Designing a nanobody against a VapC family toxin

A tryptophan on one of the target's helices marks the binding site, with leucines, a phenylalanine and several acidic residues around it. The target is a VapC family toxin from a type II toxin-antitoxin system of a Rubrobacteraceae bacterium, and the binder is a nanobody. All structures and binding outcomes here come from computation, and none has been measured.

Target sequence: MSADAGGAAQASGPTVIDASAVLAWLRDEPGSDTVAGRLDGSFLSAVNLSEVLQKHLAVGTLSGPEAAGFAGDLASLGLSVVPFREREAALAAVLWDETRRLGLGLADRACMATAVGFGLPALTADRPWAEVEWKGLSVELIR

Starting nanobody: QVQLQESGGGLVQAGGSLRLSCAASGNTPNLRIMGWYRQAPGKEREFVAAIKLSGSANYADSVKGRFTISRDNAKNTVYLQMNSLKPEDTAVYYCASFFKRYWGQGTQVTVSS

The two are predicted to dock like this:
Amino acid sequence: MSADAGGAAQASGPTVIDASAVLAWLRDEPGSDTVAGRLDGSFLSAVNLSEVLQKHLAVGTLSGPEAAGFAGDLASLGLSVVPFREREAALAAVLWDETRRLGLGLADRACMATAVGFGLPALTADRPWAEVEWKGLSVELIR
Amino acid sequence: QVQLQESGGGLVQAGGSLRLSCAASGNTPNLRIMGWYRQAPGKEREFVAAIKLSGSANYADSVKGRFTISRDNAKNTVYLQMNSLKPEDTAVYYCASFFKRYWGQGTQVTVSS
């Protein structure tokens, strides 16, 4: 059986996707096809949704009412927005010591905490994430 | 300011094929992601397929391998090729833009056994 080595076929299954990866997909940046192949069944923290929306509102590509419908459109594409609750908040706080030297903020740690809590890899375009050493965290880069 | 008009629906036997078209008119430069939803009687509207300007596509699991979405950017038209149709594909099919939302009026697809 010859192997079809398309990018999506090599890395498959659910992930927790960060804002940088979602933005890369929306903007057709390098790594967009990798993200597209992982959308179905994957998750986005509501904190990272806020980052994506803020970027679009700041440059005027979405209005406020259109931003309100954004999560539904993501869900239609298979990407489920999940809440940021007490359990995620606690783990995001614990991740601070391993992430602060890399300049990674609360939104980045929210994605990581969500990924750890779900037992899924975190998918990002931001290379410093690959340097985070944490038991239970698996990071995949889209490019 | 954008209008979406579907065409190509109809009655077809199980195992058959149909091709739906969605023509966009008006101020269309913001239609970067377009797609299809469907709604069967008594059911919620559900996602079928989406396509980006680049041609990259996403599909609902229930239609993967049977349906193909494509677009002709010069004509501002999106297509849904539906093969191996089943009675459960019977629905009104709606064209939609993603994120900045516009809806078509819908076209009926009926698949008889």
């Amino acid at each position: 059986m010859s192997a079809d080595a398309g990018g999506a076929a090599q890395a498959s299954g659910p992930t927790v996707i960060d804002a940088s990866a979602v933005l890369a997909w929306l903007r057709d940046e390098p790594g967009s096809d990798t993200v597209a192949g992982r959308l179905d069944g994957s998750f986005l923290s509501a904190v990272n949704l806020s980052e994506v929306l803020q970027k679009h509102l700041a440059v005027g590509t979405l209005s406020g009412p259109e931003a309100a419908g954004f999560a539904g459109d993501l869900a239609s594409l298979g990407l489920s927005v999940v809440p940021f609750r007490e359990r995620e908040a606690a783990l995001a706080a614990v991740l601070w010591d391993e992430t602060r030297r890399l300049g990674l903020g609360l939104a980045d740690r929210a994605c990581m905490a969500t990924a750890v809590g779900f037992g899924l890899p975190a998918l990002t375009a931001d290379r410093p994430w690959a340097e985070v050493e944490w038991k239970g965290l698996s990071v995949e880069l889209i490019r | 300011q954008v209008q979406l008009q579907e065409s190509g629906g109809g009655l077809v036997q199980a195992g058959g094929s149909l091709r739906l078209s969605c023509a966009a008119s008006g101020n269309t430069p913001n239609l970067r992601i377009m797609g299809w939803y469907r709604q069967a009687p008594g059911k919620e509207r559900e996602f079928v397929a989406a396509i980006k300007l680049s041609g990259s596509a996403n599909y609902a699991d229930s239609v993967k391998g049977r349906f193909t979405i494509s677009r002709d950017n010069a004509k501002n038209t999106v297509y849904l090729q539906m093969n191996s149709l089943k009675p459960e594909d019977t629905a009104v099919y709606y064209c939609a833009s993603f994120f900045k939302r516009y809806w078509g009026q819908g076209t009926q697809v009926t698949v008889s056994s």

Nanobody residues are numbered sequentially, not by an antibody scheme. Each round makes one replacement in the parent sequence, meaning the best design so far.

1. The binder's Pro29, in CDR1, has no steady contact with the target. Is Pro29Lys a good idea or a bad one for binding? A good one: predicted affinity rises, and Lys29 joins the parent sequence. The lysine makes no lasting contact either, so the contacts do not explain the gain.

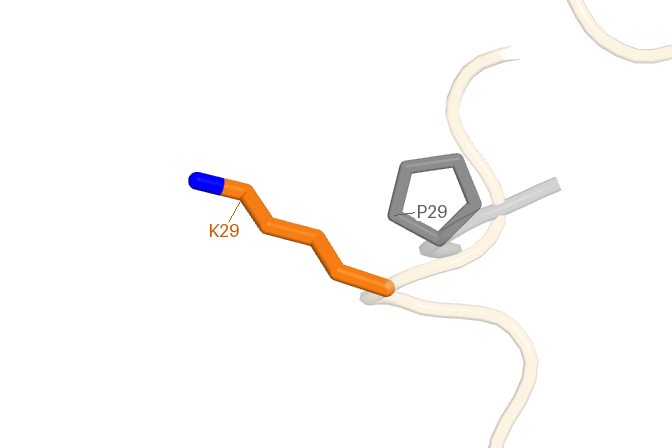
Pro29Lys has no target residue near enough to draw; in the close-ups, the old side chain is gray, the new one orange and target residues blue. The close-ups each come from a single predicted structure, whose polar contacts are dashed; a bond that most other predictions lack is treated as absent in the text.

2. Lys100, in CDR3, rests against the target's Glu66 and forms a salt bridge with it. Does Lys100Leu bind more poorly than the parent sequence? Yes, predicted binding is far poorer, and Lys100 stays. The variant has no reliable pose. Leucine cannot pair with a carboxylate, which suggests that the charge matters here.

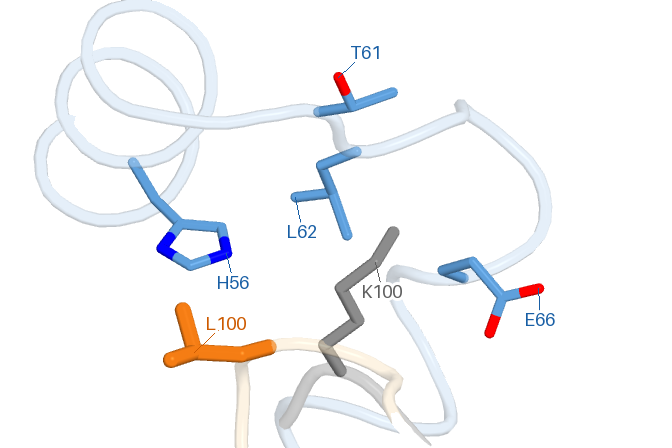
Lys100Leu with the target's His56, Thr61, Leu62 and Glu66.

3. Next along CDR3, Arg101 forms a salt bridge with the target's Asp73. Is the Arg101Trp variant a stronger binder? No, it is predicted to be much weaker and is set aside. Its placement on the target is uncertain. A bulky, neutral ring is probably a poor substitute for a positive charge beside this aspartate.

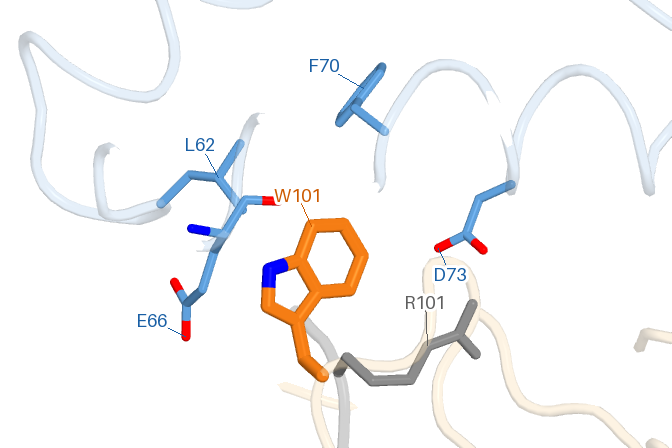
Arg101Trp, laid onto the parent's pose, with the target's Leu62, Glu66, Phe70 and Asp73.

4. Lys52, in CDR2, lies against the target's Trp25, hydrogen-bonds to that residue's backbone and to Ser32, and forms a salt bridge with Asp28. Can Lys52Asn be regarded as beneficial? No, it is highly detrimental to modelled binding, so lysine stays. Asn52 only grazes the target's Trp25 and Ala36, and a new contact from the binder's Leu53 to Asp28 does not compensate. Asparagine seems to lack the necessary reach and charge.

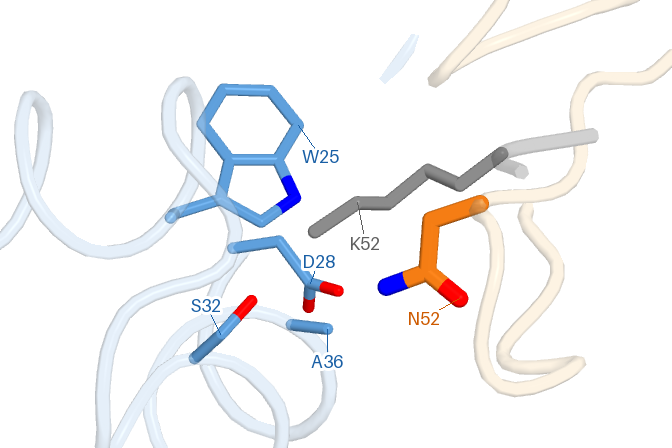
Lys52Asn with the target's Trp25, Asp28, Ser32 and Ala36.

5. Ile33, in CDR1, also leans on the target's Trp25. Is Ile33Val a gain, a loss or neutral? It is neutral in the prediction, and the parent sequence keeps isoleucine. Valine, one carbon smaller, no longer touches the target steadily, so this contact appears to contribute little.

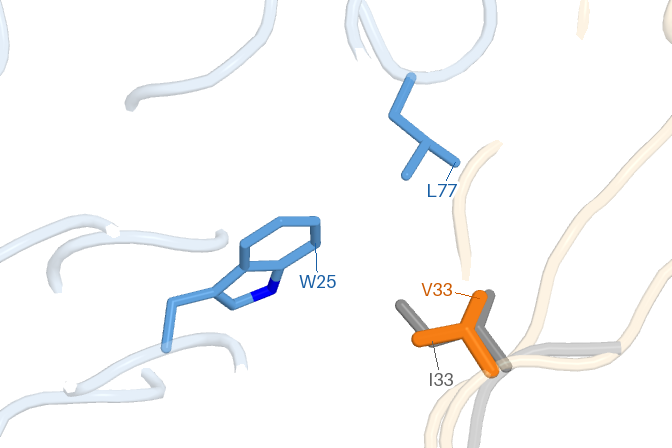
Ile33Val with the target's Trp25 and Leu77.

6. Ala50, in CDR2, only brushes the target's Leu77. Is Ala50Leu a good idea or a bad one? A bad one: computed binding drops sharply, and alanine stays. Leu50 does pack against Leu77, but the pose shifts. The binder's Tyr37 gains packing with Ser76 and its Ser54 a hydrogen bond to Asp28. Meanwhile, its Arg32 loses a salt bridge with Asp28, Asn58 leaves Leu77 and Phe98 leaves Asp73. The extra bulk probably pushes the partners out of register.

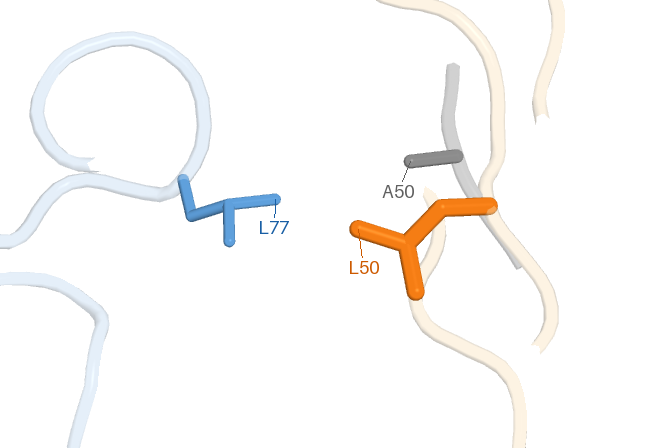
Ala50Leu with the target's Leu77.

7. The binder's Lys52 still links the target's Trp25, Asp28 and Ser32. Is it true that Lys52Ser binds more poorly than the parent sequence? Yes, far more poorly by prediction, and it is discarded. No convincing pose emerges. Serine, like asparagine, is short and uncharged, so it presumably cannot both lie along Trp25 and pair with Asp28.

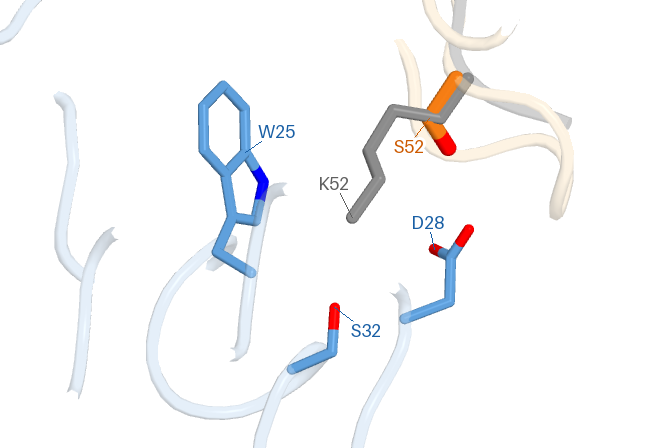
Lys52Ser, laid onto the parent's pose, with the target's Trp25, Asp28 and Ser32.

8. Asn58, in CDR2, sits against the target's Leu77. Is the Asn58Trp variant a stronger binder? Yes, it is predicted to be stronger, and Trp58 enters the parent sequence. The tryptophan packs against the target's Trp25, Leu39 and Leu77 and hydrogen-bonds to the Leu77 backbone. Its broad ring likely covers a hydrophobic patch that asparagine reaches only at the edge.

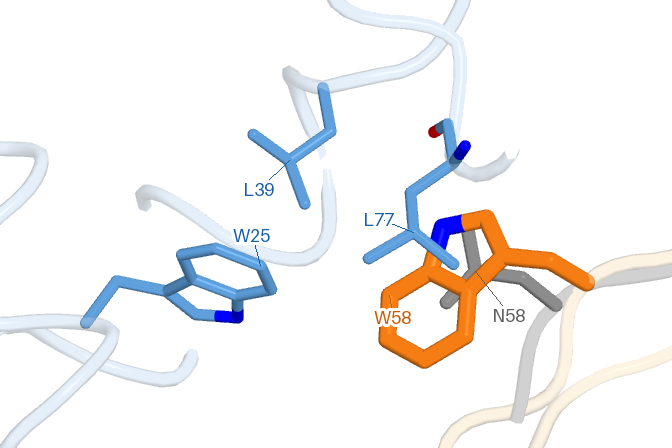
Asn58Trp with the target's Trp25, Leu39 and Leu77.

9. Phe98, in CDR3, lies across the target's Asp73 and Leu77. Does Phe98Asp benefit engagement of the target? No, the predicted harm is large, and phenylalanine stays. The variant cannot be placed with confidence. Losing the ring probably costs packing, and a negative charge near Asp73 may add repulsion.

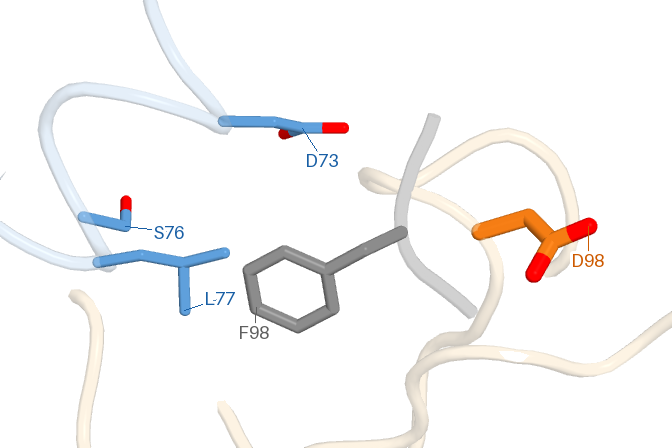
Phe98Asp, laid onto the parent's pose, with the target's Asp73, Ser76 and Leu77.

10. Ala57, in CDR2, makes no consistent contact with the target. Does Ala57Thr count as a gain, a loss or neutral? It is a gain in predicted binding, and Thr57 is carried forward. Threonine has no steady contact either, and the binder's Lys52 loses its hydrogen bond to the target's Ser32. The contacts leave the improvement unexplained, though that bond appears dispensable.

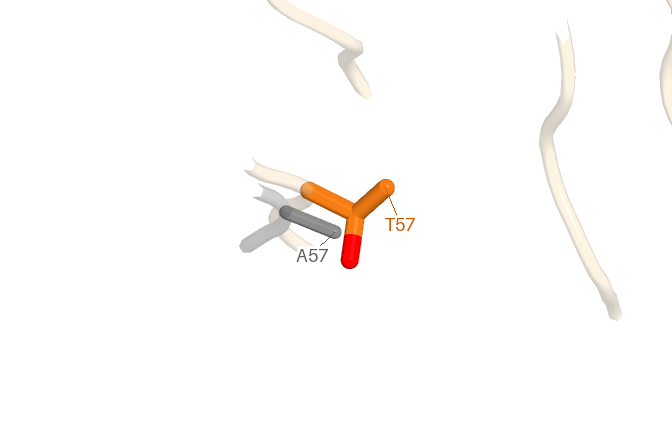
Ala57Thr, with no target residue close enough to draw.

11. Phe99, in CDR3, nestles among the target's Leu26, Phe70, Asp73, Leu74 and Leu77, and has a backbone hydrogen bond with Asp73. Is Phe99Arg a good idea or a bad one? A bad one: predicted affinity falls steeply, and the parent sequence is unchanged. There is no dependable pose. Although Asp73 is close, this pocket is mostly hydrophobic and probably suits a flat ring better than a charged chain.

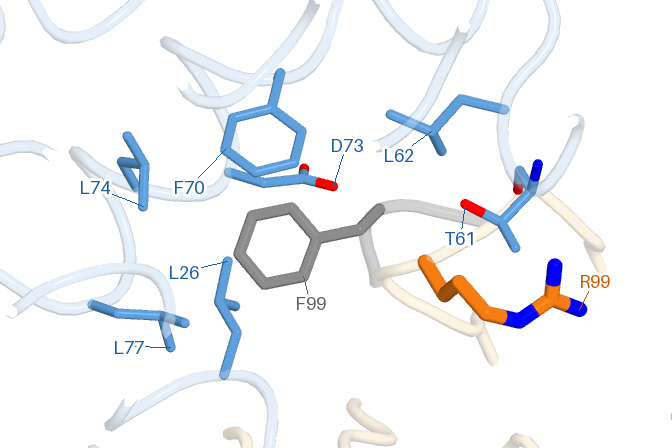
Phe99Arg, laid onto the parent's pose, with target residues including Leu26, Phe70, Asp73, Leu74 and Leu77.

12. The binder's Phe98 still covers the target's Asp73 and Leu77. Does Phe98Ala bind more poorly than the parent sequence? Yes, it is expected to bind much more poorly and is not kept. Its pose is uncertain. Alanine adds no charge, so losing the ring's packing seems enough to account for both results at this position.

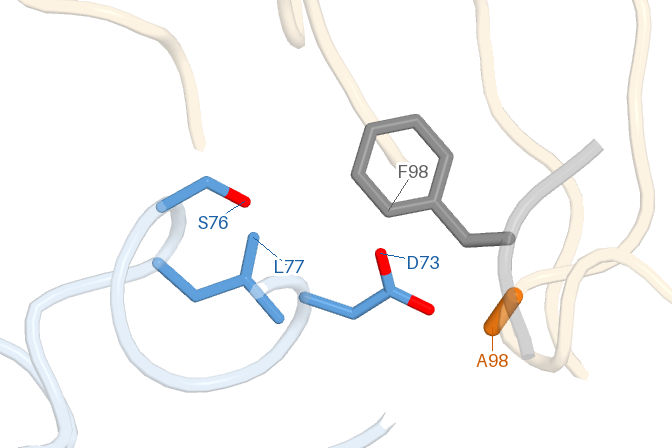
Phe98Ala with the target's Asp73, Ser76 and Leu77.

13. The binder's Phe99 occupies the pocket lined by the target's Leu26, Phe70, Leu74 and Leu77. Is the Phe99Tyr variant a stronger binder? No, it is computed to be far weaker, and Phe99 remains. A single added hydroxyl leaves the binder without a trustworthy pose. The pocket may have neither room nor a hydrogen-bond partner for it.

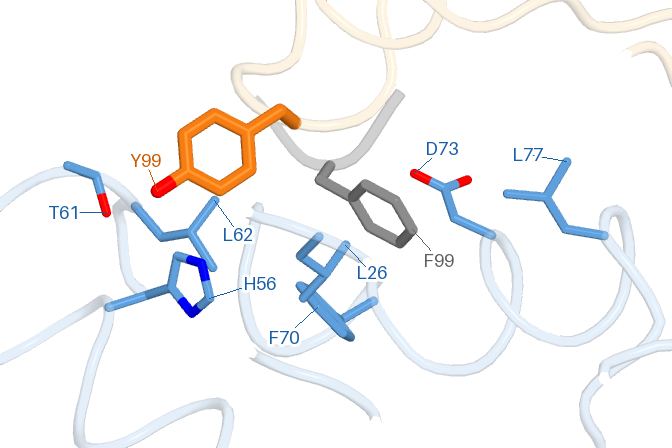
Phe99Tyr, laid onto the parent's pose, with target residues including Leu26, Phe70, Asp73 and Leu77.

14. Phe99 holds the same pocket beside the target's Asp73. Can Phe99Val be considered beneficial? No, it is strongly detrimental in the prediction and is dropped. Again no clear pose is found. Valine is hydrophobic but probably too small to fill the space. Together, the replacements here suggest that size, shape and nonpolar character all matter.

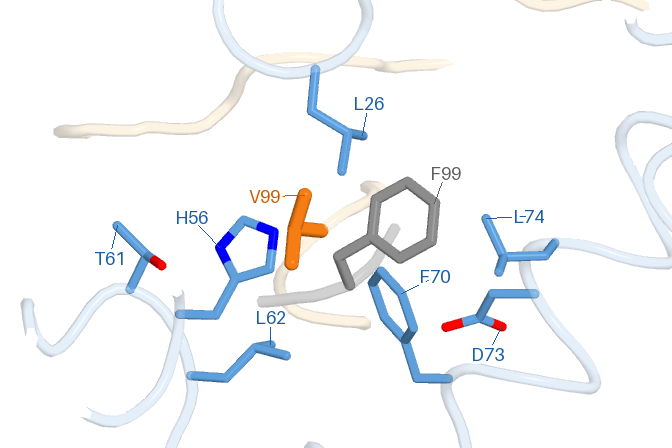
Phe99Val with target residues including Leu26, Phe70, Asp73 and Leu74.

15. The parent sequence now has Trp58 and Thr57, and its Lys52 retains the packing and backbone hydrogen bond with the target's Trp25 and the salt bridge with Asp28. In this setting, is Lys52Asn a gain, a loss or neutral? It is a large predicted loss, so lysine stays. Asn52 again merely skims Trp25 and Ala36. The neighbouring replacements apparently cannot stand in for lysine's length and charge.

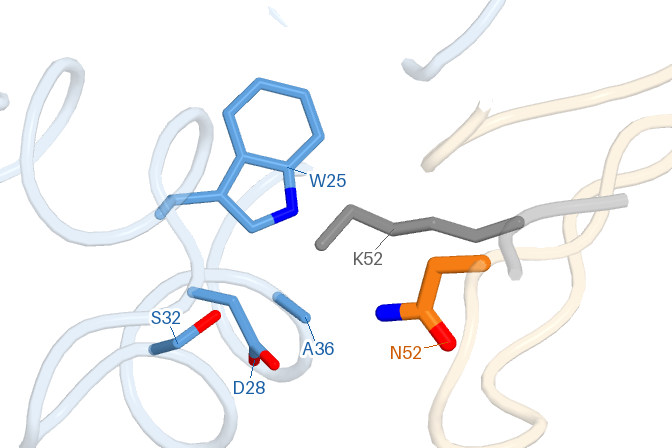
Lys52Asn in the updated parent, with the target's Trp25, Asp28, Ser32 and Ala36.

16. The binder's Trp58 spans the target's Trp25, Leu39 and Leu77 and hydrogen-bonds to the Leu77 backbone. Is Trp58Leu a good idea or a bad one? A bad one: modelled binding falls a long way, and tryptophan is retained. Leu58, like the original asparagine, touches only Leu77. The binder's Tyr37 gains contacts with Ser76, and its Phe47 with Leu77, but Phe99 loses Leu77, while Lys100 loses its salt bridge and Arg101 its backbone hydrogen bond with Glu66. Hydrophobicity alone seems insufficient without tryptophan's breadth and hydrogen bonding.

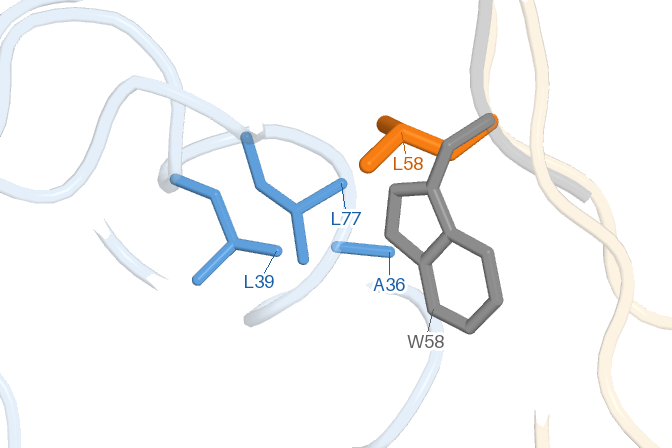
Trp58Leu, with the parent laid onto the variant's pose, beside the target's Ala36, Leu39 and Leu77.

The best design overall is Pro29Lys/Ala57Thr/Asn58Trp. It is predicted to bind far better than the starting nanobody, and its interface is modelled with confidence.

Final nanobody: QVQLQESGGGLVQAGGSLRLSCAASGNTKNLRIMGWYRQAPGKEREFVAAIKLSGSTWYADSVKGRFTISRDNAKNTVYLQMNSLKPEDTAVYYCASFFKRYWGQGTQVTVSS

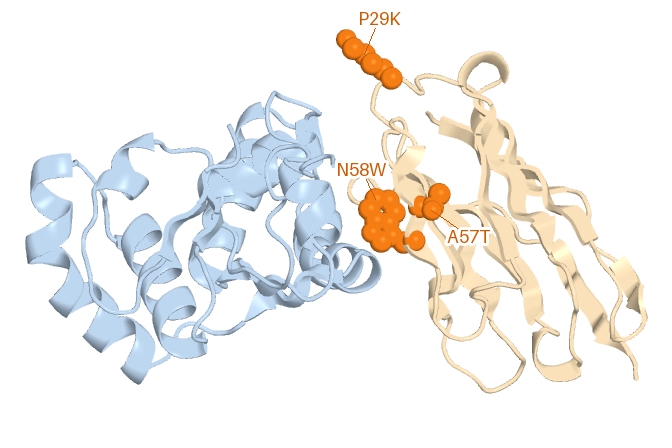
The final complex, with the target in pale blue, the binder in pale orange and the side chains that differ from the start as orange spheres.

For this target, the predictions favor aromatic side chains on the hydrophobic surface and long, positive ones at the acidic residues around it. The binder's Phe99 fills the pocket of Leu26, Phe70, Leu74 and Leu77, Phe98 covers Asp73 and Leu77, and Trp58 spans Trp25, Leu39 and Leu77. Its Lys52, Lys100 and Arg101 pair with the target's Asp28, Glu66 and Asp73, respectively. The binder's Arg32 also pairs with Asp28 and its Phe47 rests on Ser76, but neither is tested. Lys29 and Thr57 are favored without steady contacts, and position 33 accepts isoleucine or valine.

The predictions argue against shrinking the aromatic residues at 58, 98 and 99, putting a charge at 98 or 99, or adding even a hydroxyl at 99. They also disfavor uncharged replacements at 52, 100 and 101, and extra bulk at 50, where alanine appears to leave room for the rest of the interface to seat.